Engineer: The target is N-(5'-phosphoribosyl)anthranilate isomerase from Planctomycetota.

Target sequence: MIRVKICGITTVEDARMASEAGADALGFNFYQQSPRSVSVEMAVQIAHAIPADVVRVGVFVNETVQSIRRVVEQVGLDQVQLHGDEPPEFLANFVDVSLIRAFRCRDEGWGPVQSYLEQCTKQNVTPAAVLLDAYSANSYGGTGHRLDWHMVADRERSIGDMPTLLAGGLNPDNVGDAITIARPTGVDVASGVETEPGIKSKELVTRFVNASRRAFENPQ

Starting minibinder: MSRRRRRRRRRRKIIRILQRAIRILRRRMRRRPDEDDRKLLRRLRELKRAVRRGADPRVVLYLFHRLFFYPGRYRRIIRRIRREIRRLFFG

Computed backbone of the complex, before any changes:
């Protein structure tokens, strides 16, 4: 079960540490412009070094089907996270890997996500889960507007029982509240557990996983 | 061998794998069932029924893609189900 995903893994050491801390899934970013990007060769080494029951998730932004399939096979990815503008018909190309469709959330409510999933239904495709990435929770005019966690709790009216990962701006200090308020299916973190882009802190990862598990085990 | 006969054989194989997955899950649920285990069981049963009835391949793929929150301990059996569904539609 994927409750806690640590994304932006770039080294074998950090992958082992996050796995030992109890992460359910590790994310590998294959978008070369990301400060958390990892080479396919390094991702292969990491995948060989971590336990078999840790889920391997590849993150892609507007890549070709052919390129994604090659990376899936080379690394042994279990899931593909589509974090770009990939349209619903793109999903039909992936029958042997589970898809996470990530949305860069703005102050638009559920409309864009709901519309996307309706088009998926019309085309007889579906993601396995959606990921809600708060679009720069503290950027754009310095508003500090995070995704409203209460809206996420009320998601059934808009997207039904679609498994939902909450991401963006999460860290060890806020993830407990995020889970309690939003009641997501799982949580995702990248920078909130780093000392610098692409380098994880053992202390922050451990605190994040523990706070997340405590909150999931004690639903309020 | 005809395409129709190959598809029927592959369908029967998928059903057997799904039955095994359901038995494994039910055994574990006897000790400590949780909501995720109940959701997975319902979805495995739904997928099995659709495959048994010869449902449209798109319906089968839709139901399969909904198997997201399987526990890491089921990773091996879920990968096996995935492989056989791929063979049904692309092999």
């Amino acid at each position: 079960m994927i409750r806690v995903k640590i994304c932006g893994i770039t080294t074998v050491e950090d992958a082992r540490m996050a796995s030992e801390a109890g992460a359910d899934a590790l994310g590998f970013n294959f978008y070369q412009q990301s400060p958390r990007s990892v080479s396919v060769e390094m991702a292969v080494q990491i995948a060989h070094a971590i336990p078999a029951d840790v889920v391997r998730v590849g993150v892609f932004v507007n890549e070709t089907v052919q390129s994604i399939r090659r990376v899936v096979e080379q690394v042994g990815l279990d899931q593909v996270q589509l974090h770009g503008d990939e349209p619903p018909e793109f999903l039909a190309n992936f029958v042997d890997v589970s898809l996470i469709r990530a949305f860069r959330c703005r102050d638009e409510g559920w409309g864009p996500v709901q519309s996307y999933l309706e088009q998926c239904t019309k085309q007889n495709v579906t993601p396995a889960a959606v990921l809600l990435d708060a679009y720069s929770a503290n950027s754009y005019g310095g508003t500090g507007h995070r995704l409203d966690w209460h809206m996420v709790a009320d998601r059934e009216r808009s997207i039904g029982d679609m498994p939902t990962l909450l991401a963006g701006g999460l860290n060890p200090d806020n993830v407990g509240d995020a889970i309690t308020i939003a009641r997501p299916t799982g949580v995702d973190v990248a920078s909130g557990v780093e000392t610098e882009p692409g380098i994880k802190s053992k202390e922050l990862v451990t605190r994040f996983v523990n706070a997340s598990r405590r909150a999931f085990e004690n639903p309020q | 061998m005809s395409r129709r006969r190959r598809r029927r054989r592959r369908r029967r194989k998928i059903i057997r794998i799904l039955q095994r997955a359901i038995r494994i899950l039910r055994r574990r649920m006897r000790r400590r069932p949780d909501e995720d285990d109940r959701k997975l069981l319902r979805r495995l049963r739904e997928l099995k029924r659709a495959v048994r009835r010869g449902a449209d391949p798109r319906v089968v793929l839709y139901l399969f893609h909904r198997l997201f929150f399987y526990p890491g301990r089921y990773r091996r059996i879920i990968r096996r189900i995935r492989r056989e569904i791929r063979r049904l539609f692309f092999g």

Analyst: Every structure here is a computed model, and every binding outcome a prediction.

Engineer: What do Y62T, F68N and F90W do together? Binder Y62 touches target T126, F90 touches target V95, and F68 rests against target I2, Q79, I100, A128 and A129.

Analyst: Predicted binding is about the same, so the start remains the baseline. T62 keeps its contact and W90 moves to target D96. N68 trades packing for hydrogen bonds with target S98 and the M1 backbone, which may compensate.

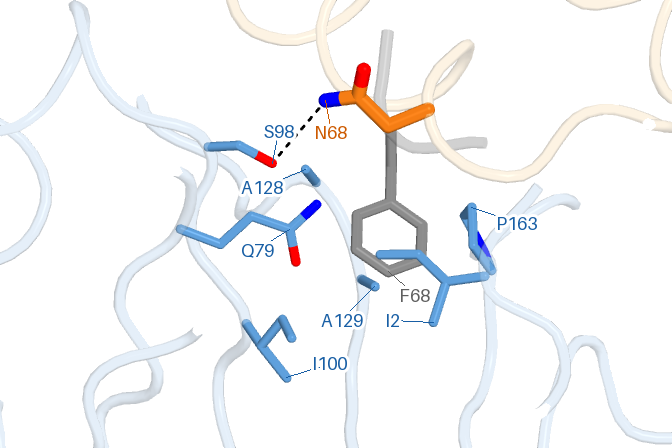
F68N near target I2, Q79 and S98, with the old side chain gray, the new one orange and target residues blue. Here and below, any dashes link polar atoms that lie close in one sampled model; the text counts only contacts that most of the models share.

Engineer: And F69R? This helix 3 phenylalanine lies against target I2, P163 and T185.

Analyst: It is predicted to weaken binding. No reliable pose emerges, possibly because a charge suits this largely nonpolar patch poorly.

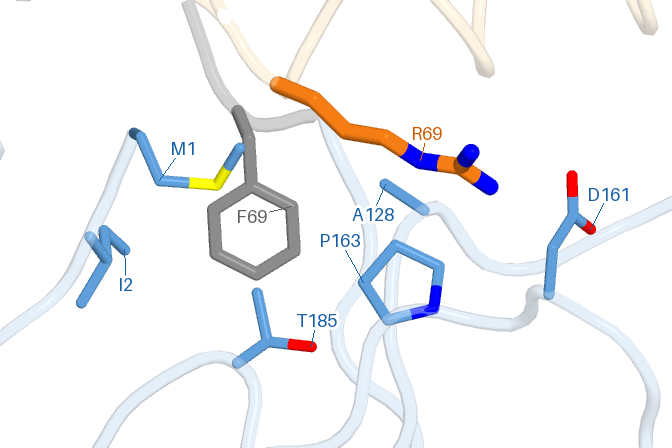
F69R near target I2, P163 and T185.

Engineer: Suppose F69T comes with D36A and R75K. Binder D36 touches target M1 and pairs with R3; binder R75 contacts target A52, D53, R56 and D78.

Analyst: The modelled interface deteriorates, and the binder's placement is uncertain. Lost packing or salt bridges could each contribute.

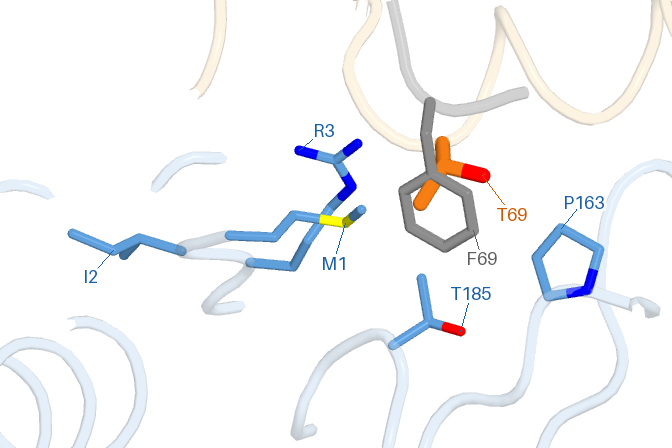
F69T near target M1, I2 and P163.

Engineer: What about R75L alone, in helix 4? The arginine bonds to the target's A52 backbone and forms a salt bridge with D78, close to positive R56.

Analyst: Predicted binding is much stronger, making this the baseline. The pose shifts: L75 settles against target D53 and V55, and binder H65 gains hydrogen bonds with target V97 and S98. Relieving repulsion and adding nonpolar packing probably outweigh the lost bonds.

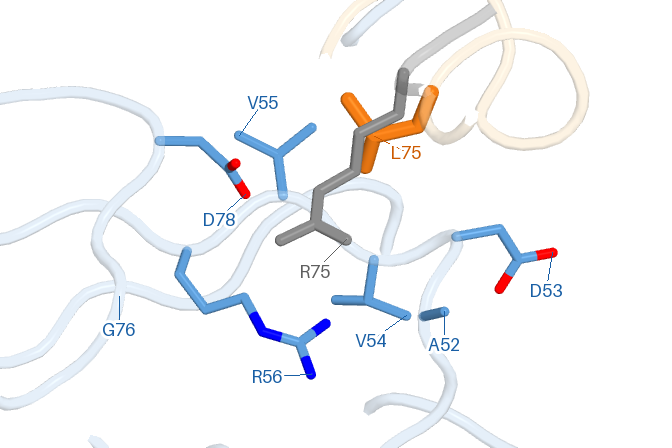
R75L among target D53, V55, R56 and D78.

Engineer: From there, how do R58L, F69R and L75Q fare? Binder R58 touches target N124, F69 now meets target I2, A128 and A129, and L75 has its new packing.

Analyst: The modelled interface deteriorates sharply, with no dependable pose. Making both hydrophobic positions polar is a plausible cause, though the mutations aren't separated.

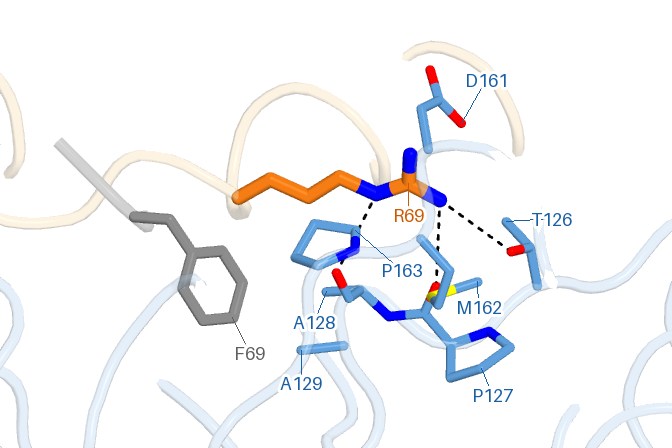
F69R near target A128, A129 and P163.

Engineer: And Y62F, Y70K and R79E? The tyrosines touch target T126 and M1 respectively. Binder R79 bonds to the target's A52 backbone and pairs with D78, near R56.

Analyst: Predicted binding is far weaker. The pose is unresolved, so repulsion between E79 and target D78 is only one possible explanation.

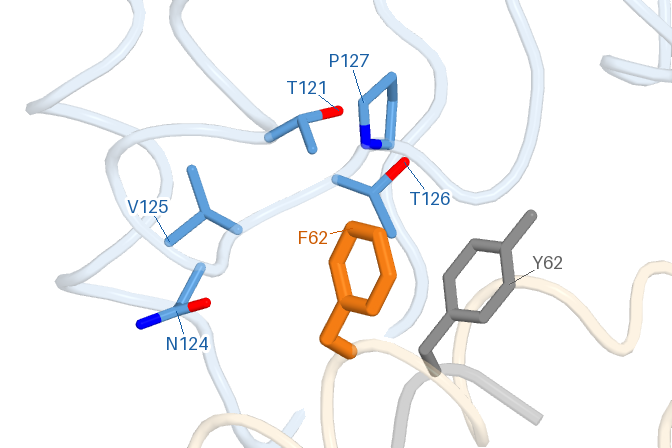
Y62F near target N124 and T126.

Engineer: What of F69I, Y70L and R73K? Binder F69 sits on the target's I2 patch, while loop residues Y70 and R73 meet target M1 and graze D53, respectively.

Analyst: Together they are predicted to weaken binding. I69 moves to target M1 and P163, L70 only brushes the target, and K73 makes no lasting contact. Binder R66 also loses contacts, so looser packing across this stretch may be responsible.

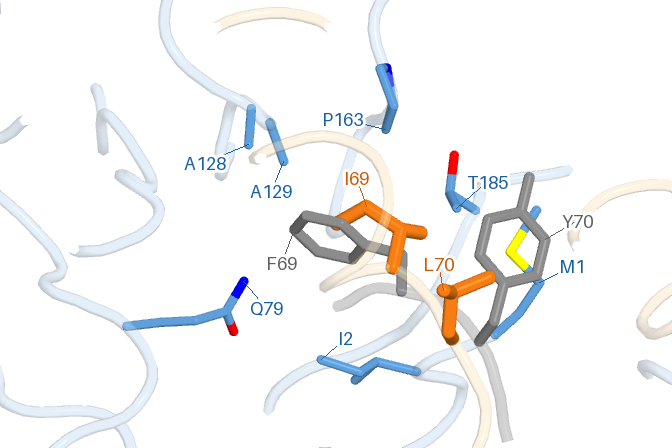
F69I and Y70L near target M1, I2 and P163.

Engineer: How does L75V compare, given leucine's contacts with target D53 and V55?

Analyst: Predicted binding is weaker. Valine keeps D53 but seems too short to reach V55, and binder F68 loses its packing against target Q79 and S98.

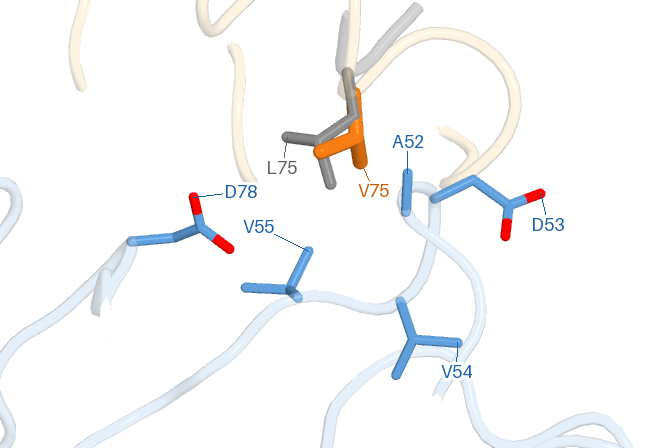
L75V beside target D53 and V55.

Engineer: And F68Y? In the baseline, that ring lies against target D78, Q79 and S98.

Analyst: The modelled interface deteriorates. Y68 has no stable contact, and binder H65 loses its bond to target S98. The added hydroxyl may be hard to accommodate.

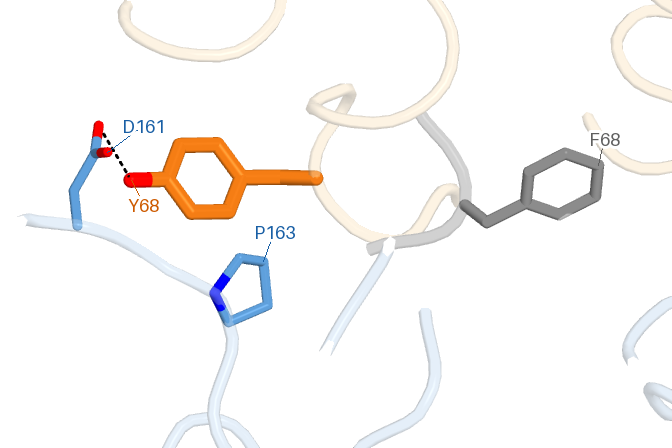
F68Y with target D161 and P163, the old binder overlaid on the new pose.

Engineer: What if F68Y comes with R58Y and R79Q? Binder R58 touches target N124, and R79 has its salt bridge with target D78.

Analyst: This mutant is predicted to weaken binding greatly. Y58 touches target N124 and V125, Y68 retains only target S98, and binder Q79 hydrogen-bonds to target D78. Losing the charge pair may compound the cost of F68Y.

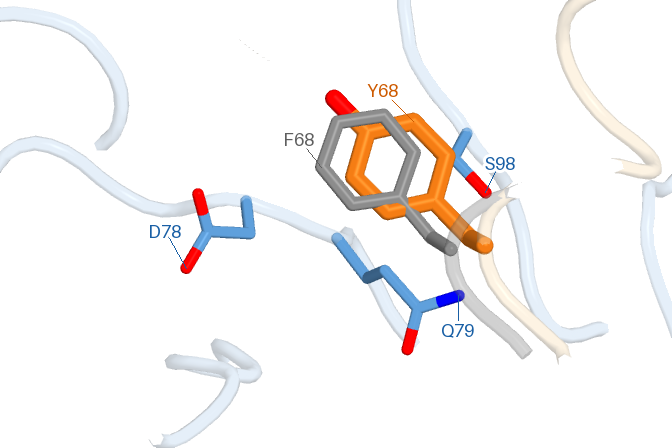
F68Y near target D78, Q79 and S98.

Engineer: What happens with L61F, in helix 3? The leucine rests on target V95.

Analyst: The modelled interface improves, and this becomes the baseline. F61 spans target V95 and D96, probably because the ring offers a broader surface. Binder R58 also reaches target V95, and L75 adds target V54.

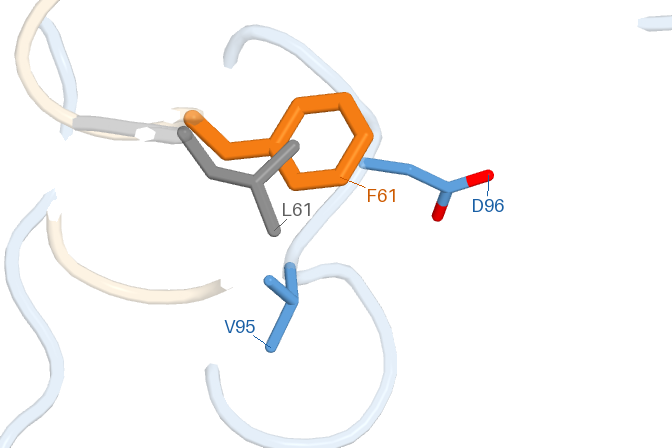
L61F beside target V95 and D96.

Engineer: And R58P? The arginine now touches target V95 and N124, and bonds to the Q123 and N124 backbones.

Analyst: Predicted binding hardly changes, so the baseline stays. Proline keeps only the N124 packing, suggesting those hydrogen bonds add little.

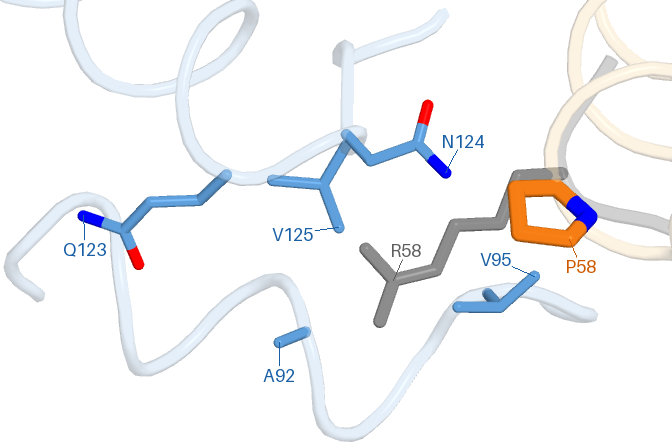
R58P near target V95, Q123 and N124.

Engineer: What about F61I, replacing the ring over target V95 and D96?

Analyst: Predicted binding is much weaker. I61 touches only V95, and the packing gained by binder R58 and L75 disappears. Like leucine, isoleucine apparently lacks the ring's reach.

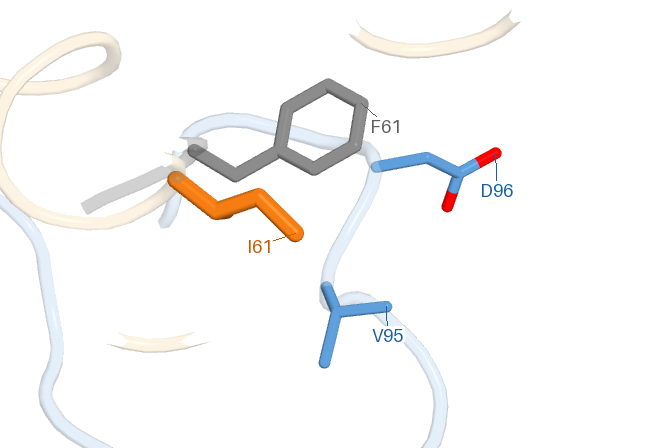
F61I beside target V95 and D96.

Engineer: Suppose R58P joins F69M and R73P. Binder R58 has the same contacts around target N124, F69 touches target A128, A129, P163 and T185, and R73 has no steady partner.

Analyst: The combination is predicted to strengthen binding and becomes the baseline. M69 nestles against target M1, I2 and A129, with a backbone hydrogen bond to I2. P58 touches target N124, P73 grazes target D53, and binder P71 gains target I2 and D24. Flexible methionine and a stiffer loop may both help, but neither is isolated.

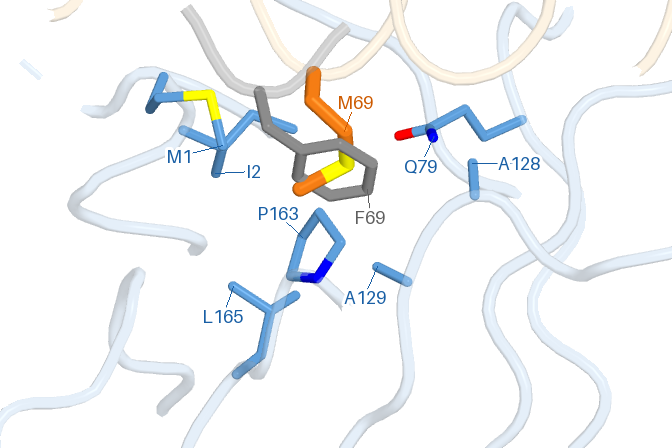
F69M among target M1, I2 and A129.

Engineer: What does R28E do? This helix 1 arginine has no persistent target contact.

Analyst: The modelled interface is essentially unchanged, and the baseline stands. Glutamate finds no partner either, which probably explains it.

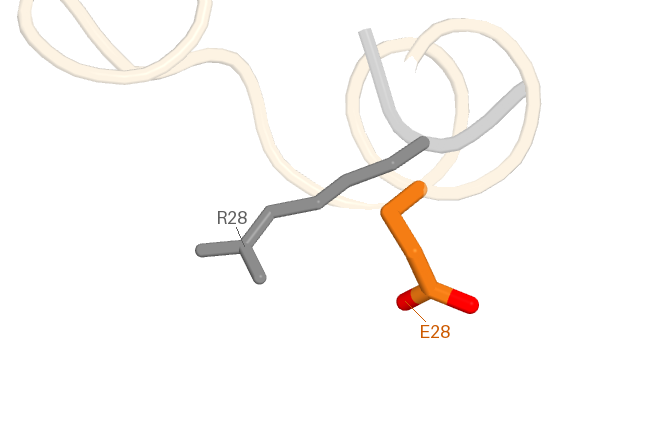
R28E, with no target residue near enough to draw.

Engineer: And F68I, where the ring meets target D78, Q79 and S98?

Analyst: Predicted binding holds level, so F68 stays. Isoleucine keeps D78 and Q79, though binder H65 loses its bond to target S98. An aromatic ring seems optional here.

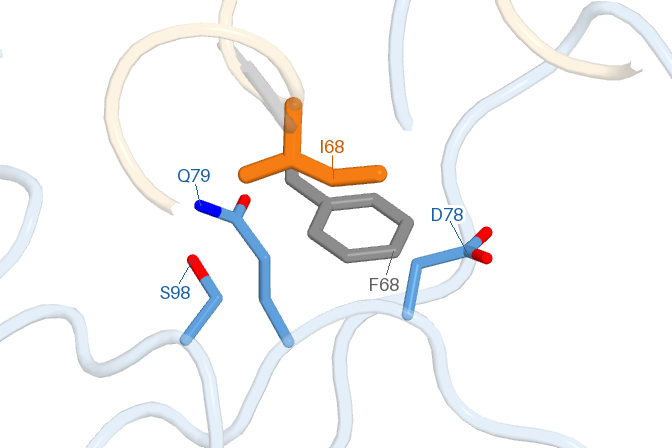
F68I near target D78, Q79 and S98.

Engineer: How about G54R, at a loop glycine without steady target contact?

Analyst: It makes no appreciable difference to predicted binding and isn't kept. The arginine also stays clear of the target.

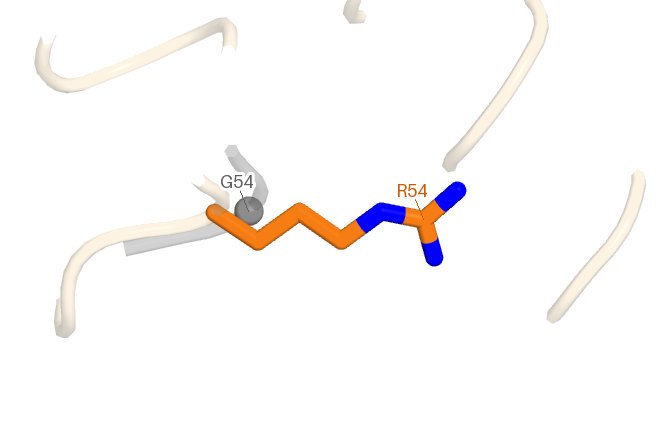
G54R, with no target residue within drawing range.

Engineer: Which design comes out best overall?

Analyst: The one carrying R58P, L61F, F69M, R73P and R75L. Its predicted binding is far stronger than the start's, and its interface is modelled with confidence.

Final sequence: MSRRRRRRRRRRKIIRILQRAIRILRRRMRRRPDEDDRKLLRRLRELKRAVRRGADPPVVFYLFHRLFMYPGPYLRIIRRIRREIRRLFFG

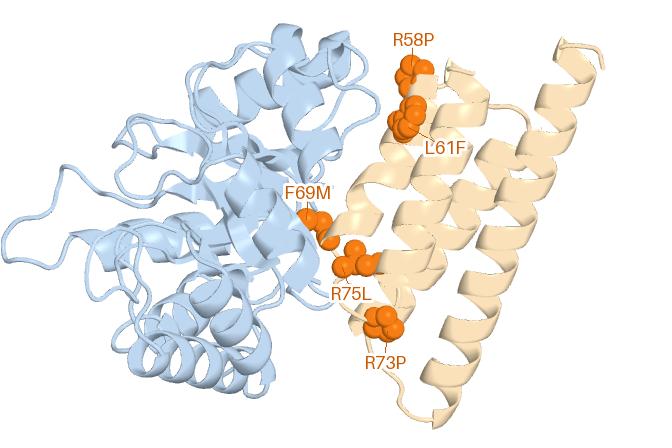
The final complex, with the target pale blue, the binder pale orange and side chains changed from the start as orange spheres.

Engineer: So what does this target want from a binder?

Analyst: The predictions favor hydrophobic side chains with enough reach: leucine at binder position 75 against target D53, V54 and V55, and phenylalanine at 61 over target V95 and D96. They also favor methionine at 69 by the target's N-terminus, at least alongside the prolines.

Around these, the modelled binder keeps H65 hydrogen-bonded to the target backbone, and salt bridges from D36 to target R3, R43 and R66 to target D161, R79 to target D78, and R86 to target D96, though none is tested alone. Binder positions 28, 54 and 58 appear tolerant, and 68 accepts isoleucine.

The predictions disfavor valine at 75, isoleucine at 61, arginine at 69 and tyrosine at 68. Replacing R79 also looks risky, although that evidence comes only from combined mutations.